Mutating a minibinder against Arabidopsis DABB1

The target is the stress-response A/B barrel domain of DABB1 from Arabidopsis thaliana: VEHVVLFKLNDDDVDSGKINSMVNGINELVNLDQVLHLYCGSIHRLITTTASDFTHVLHSRYRSKEDLNAYAIHPDHVRVVKESESIREDIMAVDW

The starting minibinder is: GLSEKDFKKMENAKSPKEFISLMSSAANRLIKENEEDKNLKREAFDGFLNLVIAMLLKYRKMKKVSPKLAEKMLDGAKKILSSFLEKFRKLLAQ

Structure prediction before any mutation:
């Protein structure tokens, strides 16, 4: 099961640590038992069509939908989502 | 790589079939370019991410008009992405 999340981030609070904290916190989730692969970072070559861009990505992979669901409710994941909520202006997510 | 023209064509597609055809052509080109030049792995992956963006933005627009057509487009697009990632992982293992 592939999981992709695209982030449109609010950087008005330019204490640049919040974006870095989100990226680092998400990347640390690679160590969870359910995760086969996980990467979070900026999109290097973004094709920009509007002023409202999705600039960051999470791509992760799981053995099954059950493992994706277990990841989603894991306390470490819930904490990272909560701590980064203030900088997320929009997200788009898909799994398949 | 994926160009702004490719992205605009997908954005302006008038049907799920047209969107899927455009996306498939772009995905195949990204893989072929990386097969011919292994130094283009970053470009192939960035192209993949831009395809996902195009798909999800189009899904949001189509869902407002016809949820059934939006889901049909999304199902076809997911198959393209699965095929891309399978091929891309094989290239990374070389």
């Amino acid at each position: 099961v592939e999981h992709v999340v695209l982030f449109k981030l609010n950087d008005d609070d330019v204490d640049s640590g919040k974006i870095n904290s989100m990226v680092n916190g998400i990347n640390e989730l690679v160590n969870l038992d359910q995760v086969l692969h996980l990467y979070c970072g900026s999109i290097h070559r973004l094709i920009t069509t509007t002023a409202s861009d999705f600039t960051h990505v999470l791509h992760s992979r799981y053995r099954s939908k059950e493992d994706l669901n277990a990841y989603a409710i894991h306390p470490d994941h819930v904490r990272v989502v909560k701590e980064s909520e203030s900088i997320r202006e929009d997200i788009m997510a898909v799994d398949w | 790589g994926l160009s702004e023209k490719d992205f605009k064509k997908m954005e302006n597609a008038k049907s799920p079939k047209e969107f899927i055809s455009l996306m498939s052509s772009a995905a195949n080109r990204l893989i072929k370019e990386n097969e011919e030049d292994k130094n283009l792995k970053r470009e192939a992956f960035d192209g993949f991410l831009n395809l996902v963006i195009a798909m999800l933005l189009k899904y949001r627009k189509m869902k407002k008009v016809s949820p059934k057509l939006a889901e049909k487009m999304l199902d076809g697009a997911k198959k393209i992405l699965s095929s891309f990632l399978e091929k891309f992982r094989k290239l990374l293992a070389q």

All structures and binding effects here are predicted from computer models, not measured.

In which direction does mutating the binder's phenylalanine 7 to histidine push binding? Nowhere; the prediction stays about level. Phe7 rests against target Ile47 and Thr49, whereas His7 touches and hydrogen-bonds to Thr48 in the same loop, perhaps an even trade. The starting design is kept.

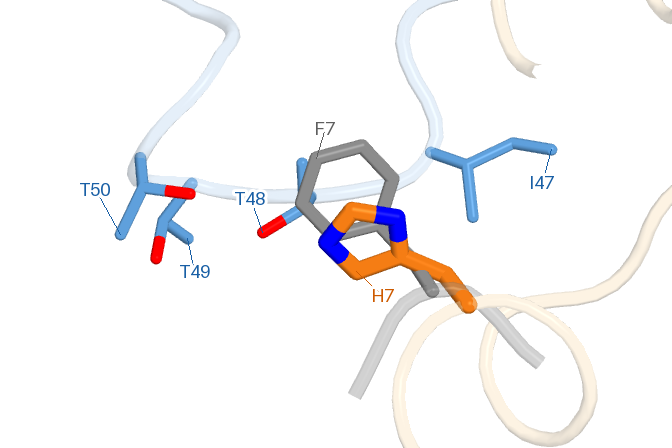
Phenylalanine 7 (gray) to histidine (orange), with target Ile47, Thr48, Thr49 and Thr50 in blue. Each close-up shows one of several predicted models, with close polar atoms joined by dashes; the description keeps to bonds found in a majority of the models.

Does the binder weaken with valine 52 to leucine, leucine 56 to tryptophan, lysine 78 to isoleucine and serine 82 to phenylalanine? Yes, it is predicted to be far weaker, and the mutant is dropped. Residue 52 leaves target Val4 for Leu6 and Met92, and residue 56 exchanges target Val94 for Phe54. The hydrogen bonds from positions 78 and 82 to target Asp95 and Trp96 disappear. Crowding and lost polar contacts could both contribute.

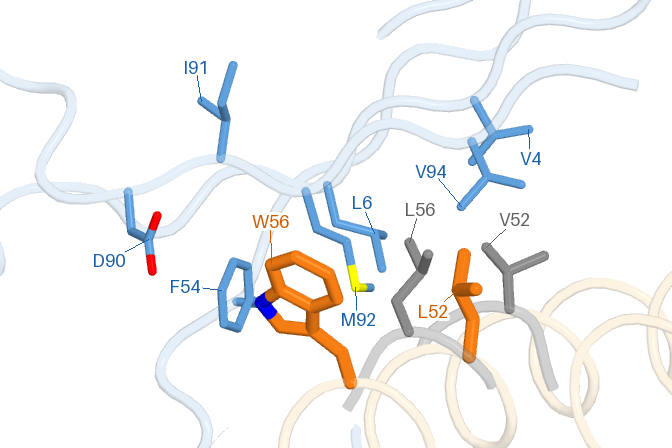
Leucine 56 to tryptophan and valine 52 to leucine, with target Val4, Leu6, Phe54, Met92 and Val94.

If the best design so far acquires glutamate 4 to aspartate, aspartate 46 to glutamate and valine 52 to alanine, where does binding move? Probably nowhere, by prediction, so nothing is kept. Asp4 still meets target Ile47, and Ala52 still reaches target Val4. Glu46 lets go of target Arg45, but new contacts from the binder's first helix may compensate.

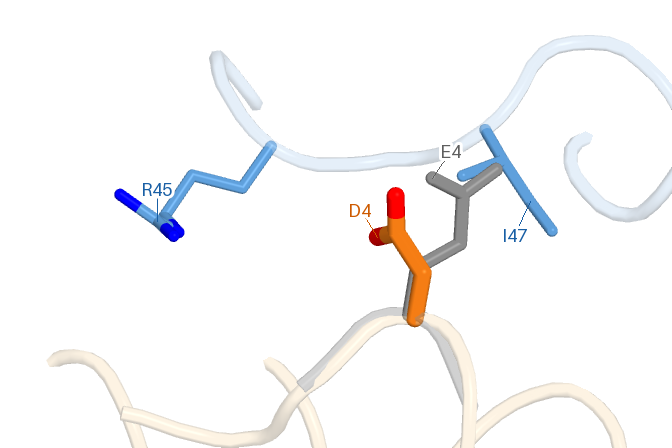
Glutamate 4 to aspartate near target Arg45 and Ile47, with the old binder overlaid on the new pose.

Which way does leucine 56 to glutamine push binding? Computed binding hardly moves, and leucine stays. Gln56 preserves the contacts with target Met92 and Val94 and hydrogen-bonds to the backbone of Ala93 between them, which may repay the cost of burying a polar group.

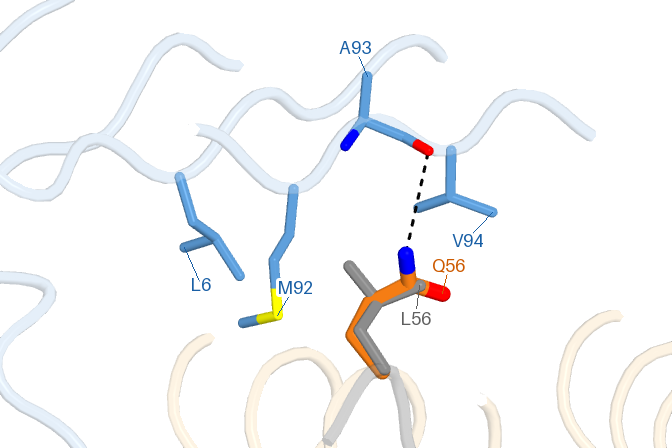
Leucine 56 to glutamine, with target Leu6, Met92, Ala93 and Val94.

Is binding weaker with leucine 56 to tyrosine, leucine 57 to methionine and lysine 78 to glutamine? Yes, far weaker in the model, so the starting design stands. Tyr56 loses target Val94, Met57 trades target Met92 for Ala51, and Gln78 hydrogen-bonds to target Trp96 instead of Asp95. Both aromatic replacements at 56 lose Val94, suggesting a poor fit, though neither is tested alone.

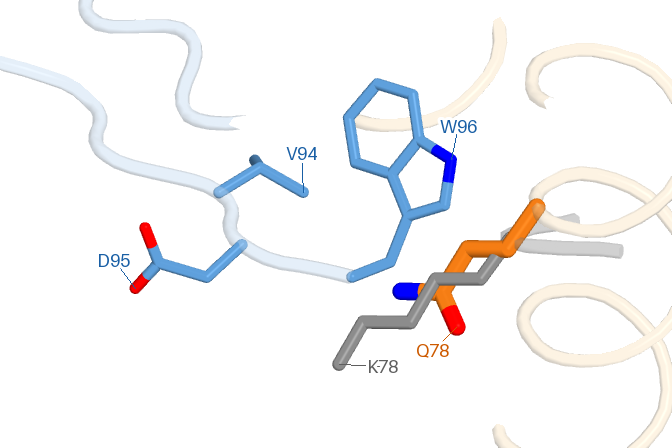
Lysine 78 to glutamine, with target Val94, Asp95 and Trp96.

Suppose the binder takes asparagine 50 to aspartate, valine 52 to leucine, leucine 81 to tryptophan and serine 82 to isoleucine: where does binding go? Steeply downward, by prediction, and the mutant is set aside. Asn50 hydrogen-bonds to the backbone of target Arg45 and Ile47; aspartate, lacking a side-chain donor, bonds to target Thr48 instead. Leu52 spreads onto target Leu6 and Val94. Trp81 and Ile82 both touch target Trp96, but serine's hydrogen bond is gone. No single cause can be picked out.

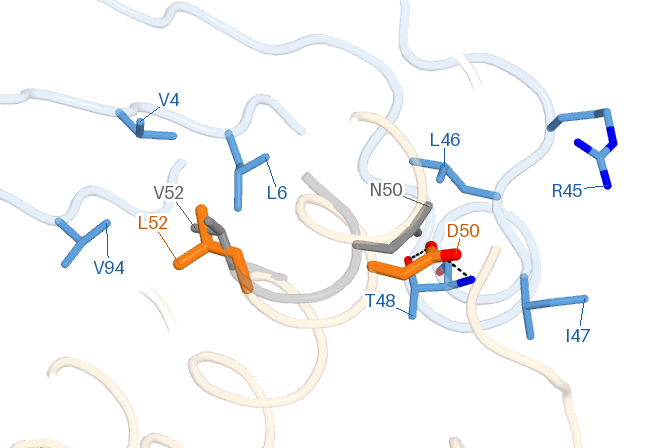
Asparagine 50 to aspartate and valine 52 to leucine, with target Val4, Leu6, Arg45, Ile47, Thr48 and Val94.

In which direction do asparagine 50 to isoleucine, phenylalanine 88 to tyrosine and arginine 89 to tyrosine push binding? Upward in the prediction, making this the best design so far. Ile50 gives up hydrogen bonds to lie against target Leu46 and Ile47. Tyr89 forfeits a salt bridge to target Glu2 but meets target His37 and Arg61, without arginine's like charge beside the latter. Residue 88 has no lasting contact before or after. Nonpolar packing and reduced repulsion may both help, although the pose also shifts.

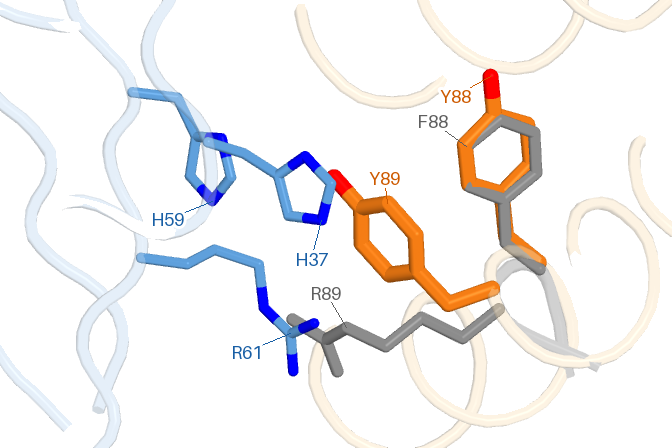
Arginine 89 to tyrosine and phenylalanine 88 to tyrosine, with target His37, His59 and Arg61 and the old binder overlaid on the new pose.

Do lysine 8 to valine, aspartate 46 to glycine and phenylalanine 48 to serine make this a weaker binder? Yes, predicted binding falls, and none is kept. Val8 only grazes target Thr49, Gly46 loses the salt bridge to target Arg45, and Ser48 no longer reaches target His59. Glycine may also loosen the binder's helix.

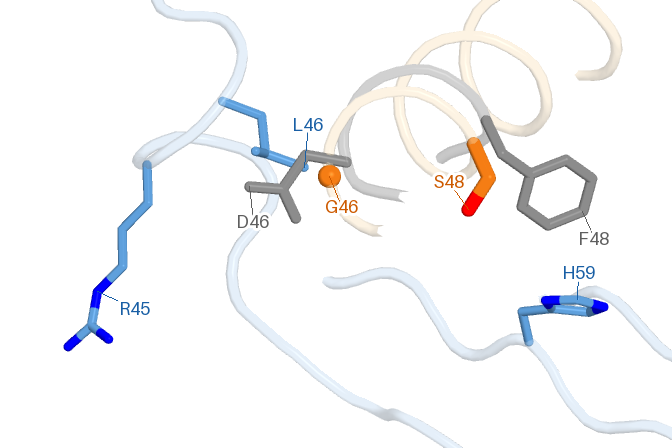
Aspartate 46 to glycine and phenylalanine 48 to serine, with target Arg45, Leu46 and His59.

If the best design so far gains phenylalanine 45 to tyrosine, which way does binding move? Slightly upward in the model, and the mutation is carried forward. The ring keeps its contact with target Tyr39 and now also touches and hydrogen-bonds to target His37 and His59. The added hydroxyl seems well suited to this histidine pair.

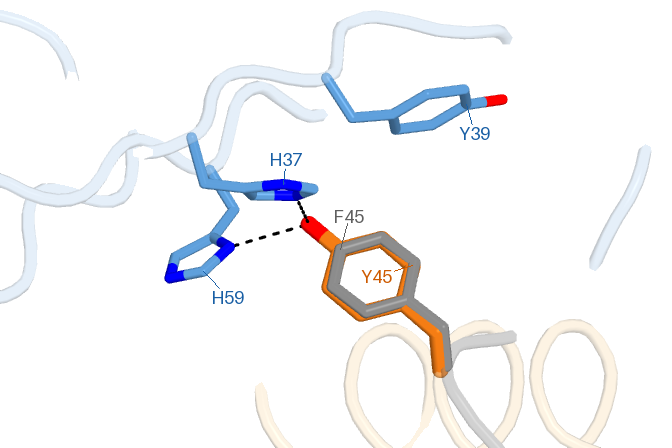
Phenylalanine 45 to tyrosine, with target His37, Tyr39 and His59.

Where do glutamate 36 to lysine, valine 52 to alanine, leucine 57 to lysine and leucine 69 to glutamate push binding? Far downward, as computed, so the mutant is discarded. Leu57 lies against target Ser52 and Phe54. Lys57 forms a salt bridge to target Asp53 and a hydrogen bond to target Thr50, yet brings a charged residue against the target's nonpolar Phe54 and Met92, which may be costly. The pose shifts and Ala52 loses target Val4, while residues 36 and 69 remain outside the interface.

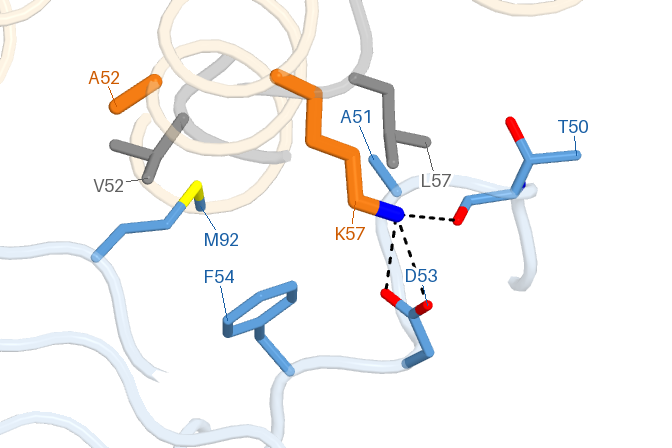
Leucine 57 to lysine and valine 52 to alanine, with target Thr50, Asp53, Phe54 and Met92 and the old binder overlaid on the new pose.

Is the binder weaker with leucine 40 to serine, tyrosine 45 to histidine and serine 82 to asparagine? Not weaker, just about equivalent in the prediction, and these are not adopted. His45 still touches target Tyr39 and hydrogen-bonds to target His59, and Asn82 preserves the bond to target Trp96, so both seem adequate substitutes. Residue 40 has no stable target partner either way.

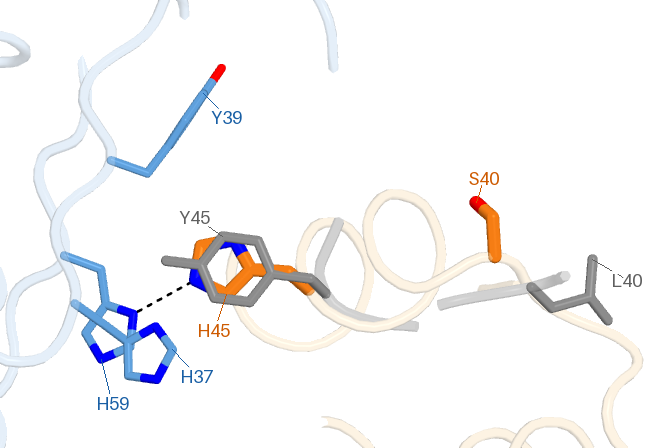
Tyrosine 45 to histidine and leucine 40 to serine, with target His37, Tyr39 and His59.

Were the binder to acquire glutamate 36 to lysine, valine 52 to alanine, leucine 57 to lysine and lysine 58 to tyrosine, where would binding go? Sharply downward, by prediction, leaving the best design so far unchanged. Lys57 again pairs with target Asp53 and touches target Met92, the pose shifts, and Ala52 loses target Val4. Binder Glu4 also loses contacts with target Ile47 and Thr48, while residues 36 and 58 stay unengaged. The salt bridge apparently cannot offset the disruption.

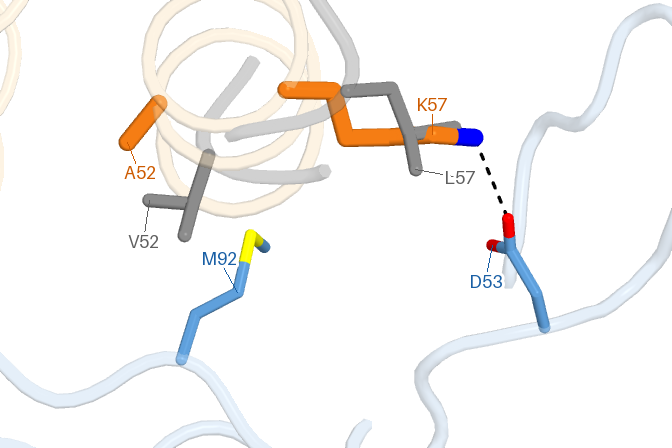
Leucine 57 to lysine and valine 52 to alanine, with target Asp53 and Met92 and the old binder overlaid on the new pose.

Which way does glutamate 11 to methionine push binding? Modelled binding stays put, and glutamate remains. Met11 loses the hydrogen bond to the backbone of target Ala51 and finds no steady replacement. That bond may matter little, or new contacts elsewhere with target Trp96 and His59 may balance it.

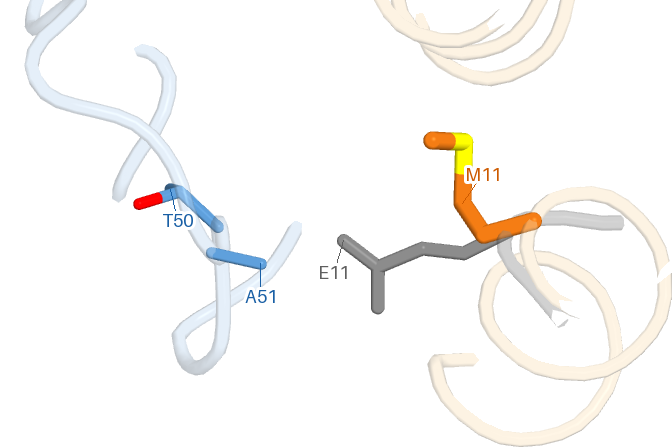
Glutamate 11 to methionine, with target Thr50 and Ala51.

Does binding weaken with glutamate 36 to lysine, lysine 41 to alanine, valine 52 to alanine and leucine 69 to glutamate? No, it is predicted to be slightly stronger, and all four are kept. Ala52 holds on to target Val4, which binder Leu56 now also reaches, and binder Met55 meets target Trp96. The other mutated residues lie outside the interface, so contacts cannot explain any part they play. Three of these mutations fare badly in the company of Lys57, which points to that lysine as the likely culprit there.

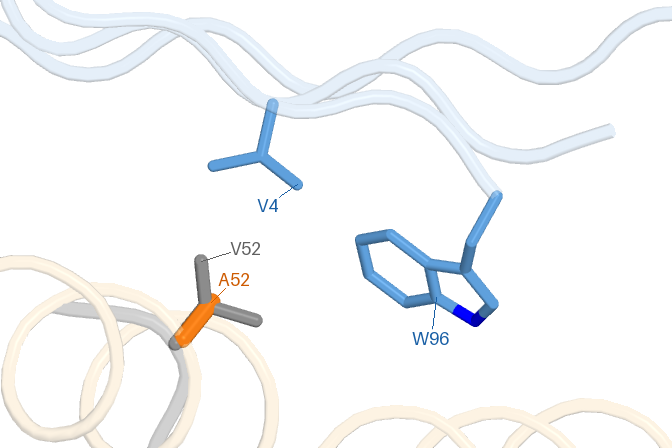
Valine 52 to alanine, with target Val4 and Trp96.

If the best design so far takes phenylalanine 7 to tyrosine, arginine 60 to leucine, lysine 61 to tyrosine and tyrosine 89 to leucine, where does binding move? Probably nowhere; the prediction is flat, and the mutant is not retained. Tyr7 keeps target Ile47 and Thr50, Leu89 keeps target Arg61 but not His37, and residue 61 remains unengaged. Leu60 loses the salt bridge to target Asp90 but still meets target Phe54 and Met92, suggesting that packing matters more than charge here.

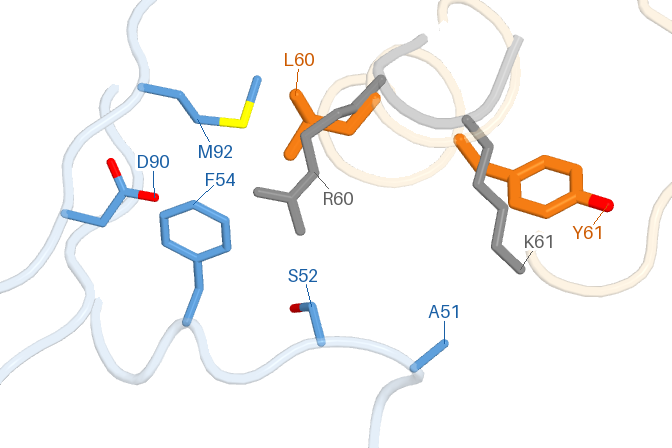
Arginine 60 to leucine and lysine 61 to tyrosine, with target Phe54, Asp90 and Met92.

The best design overall carries Lys36, Ala41, Tyr45, Ile50, Ala52, Glu69, Tyr88 and Tyr89, and is predicted to bind far better than the start: GLSEKDFKKMENAKSPKEFISLMSSAANRLIKENEKDKNLAREAYDGFLILAIAMLLKYRKMKKVSPKEAEKMLDGAKKILSSFLEKYYKLLAQ

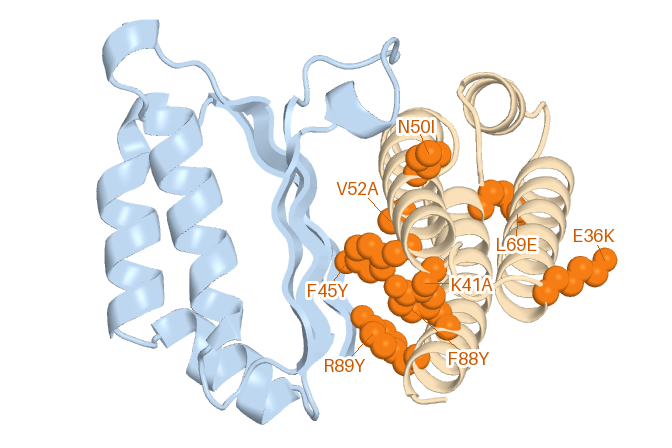
The final complex, with the target pale blue, the binder pale orange and side chains that differ from the start as orange spheres.

The predictions favor a binder whose third helix lays moderately sized nonpolar side chains against the target's strands: alanine or valine at 52 on target Val4, and leucines at 56 and 57 among target Leu6, Met92, Val94 and the loop residue Phe54. Glutamine is tolerated at 56. Position 45 does best with a ring that can hydrogen-bond to the target's histidines. On the evidence of combined mutations, the predictions also favor Ile50 against target Leu46 and Ile47, an uncharged residue 89 beside target Arg61, a small polar residue 82 bonding to target Trp96, and keeping binder Asp46, Phe48 and Lys78.

They disfavor lysine at 57 and, less certainly, aromatic rings at 56, leucine at 52, aspartate at 50, glycine at 46 and bulky nonpolar residues at 82, all of which appear only alongside other mutations.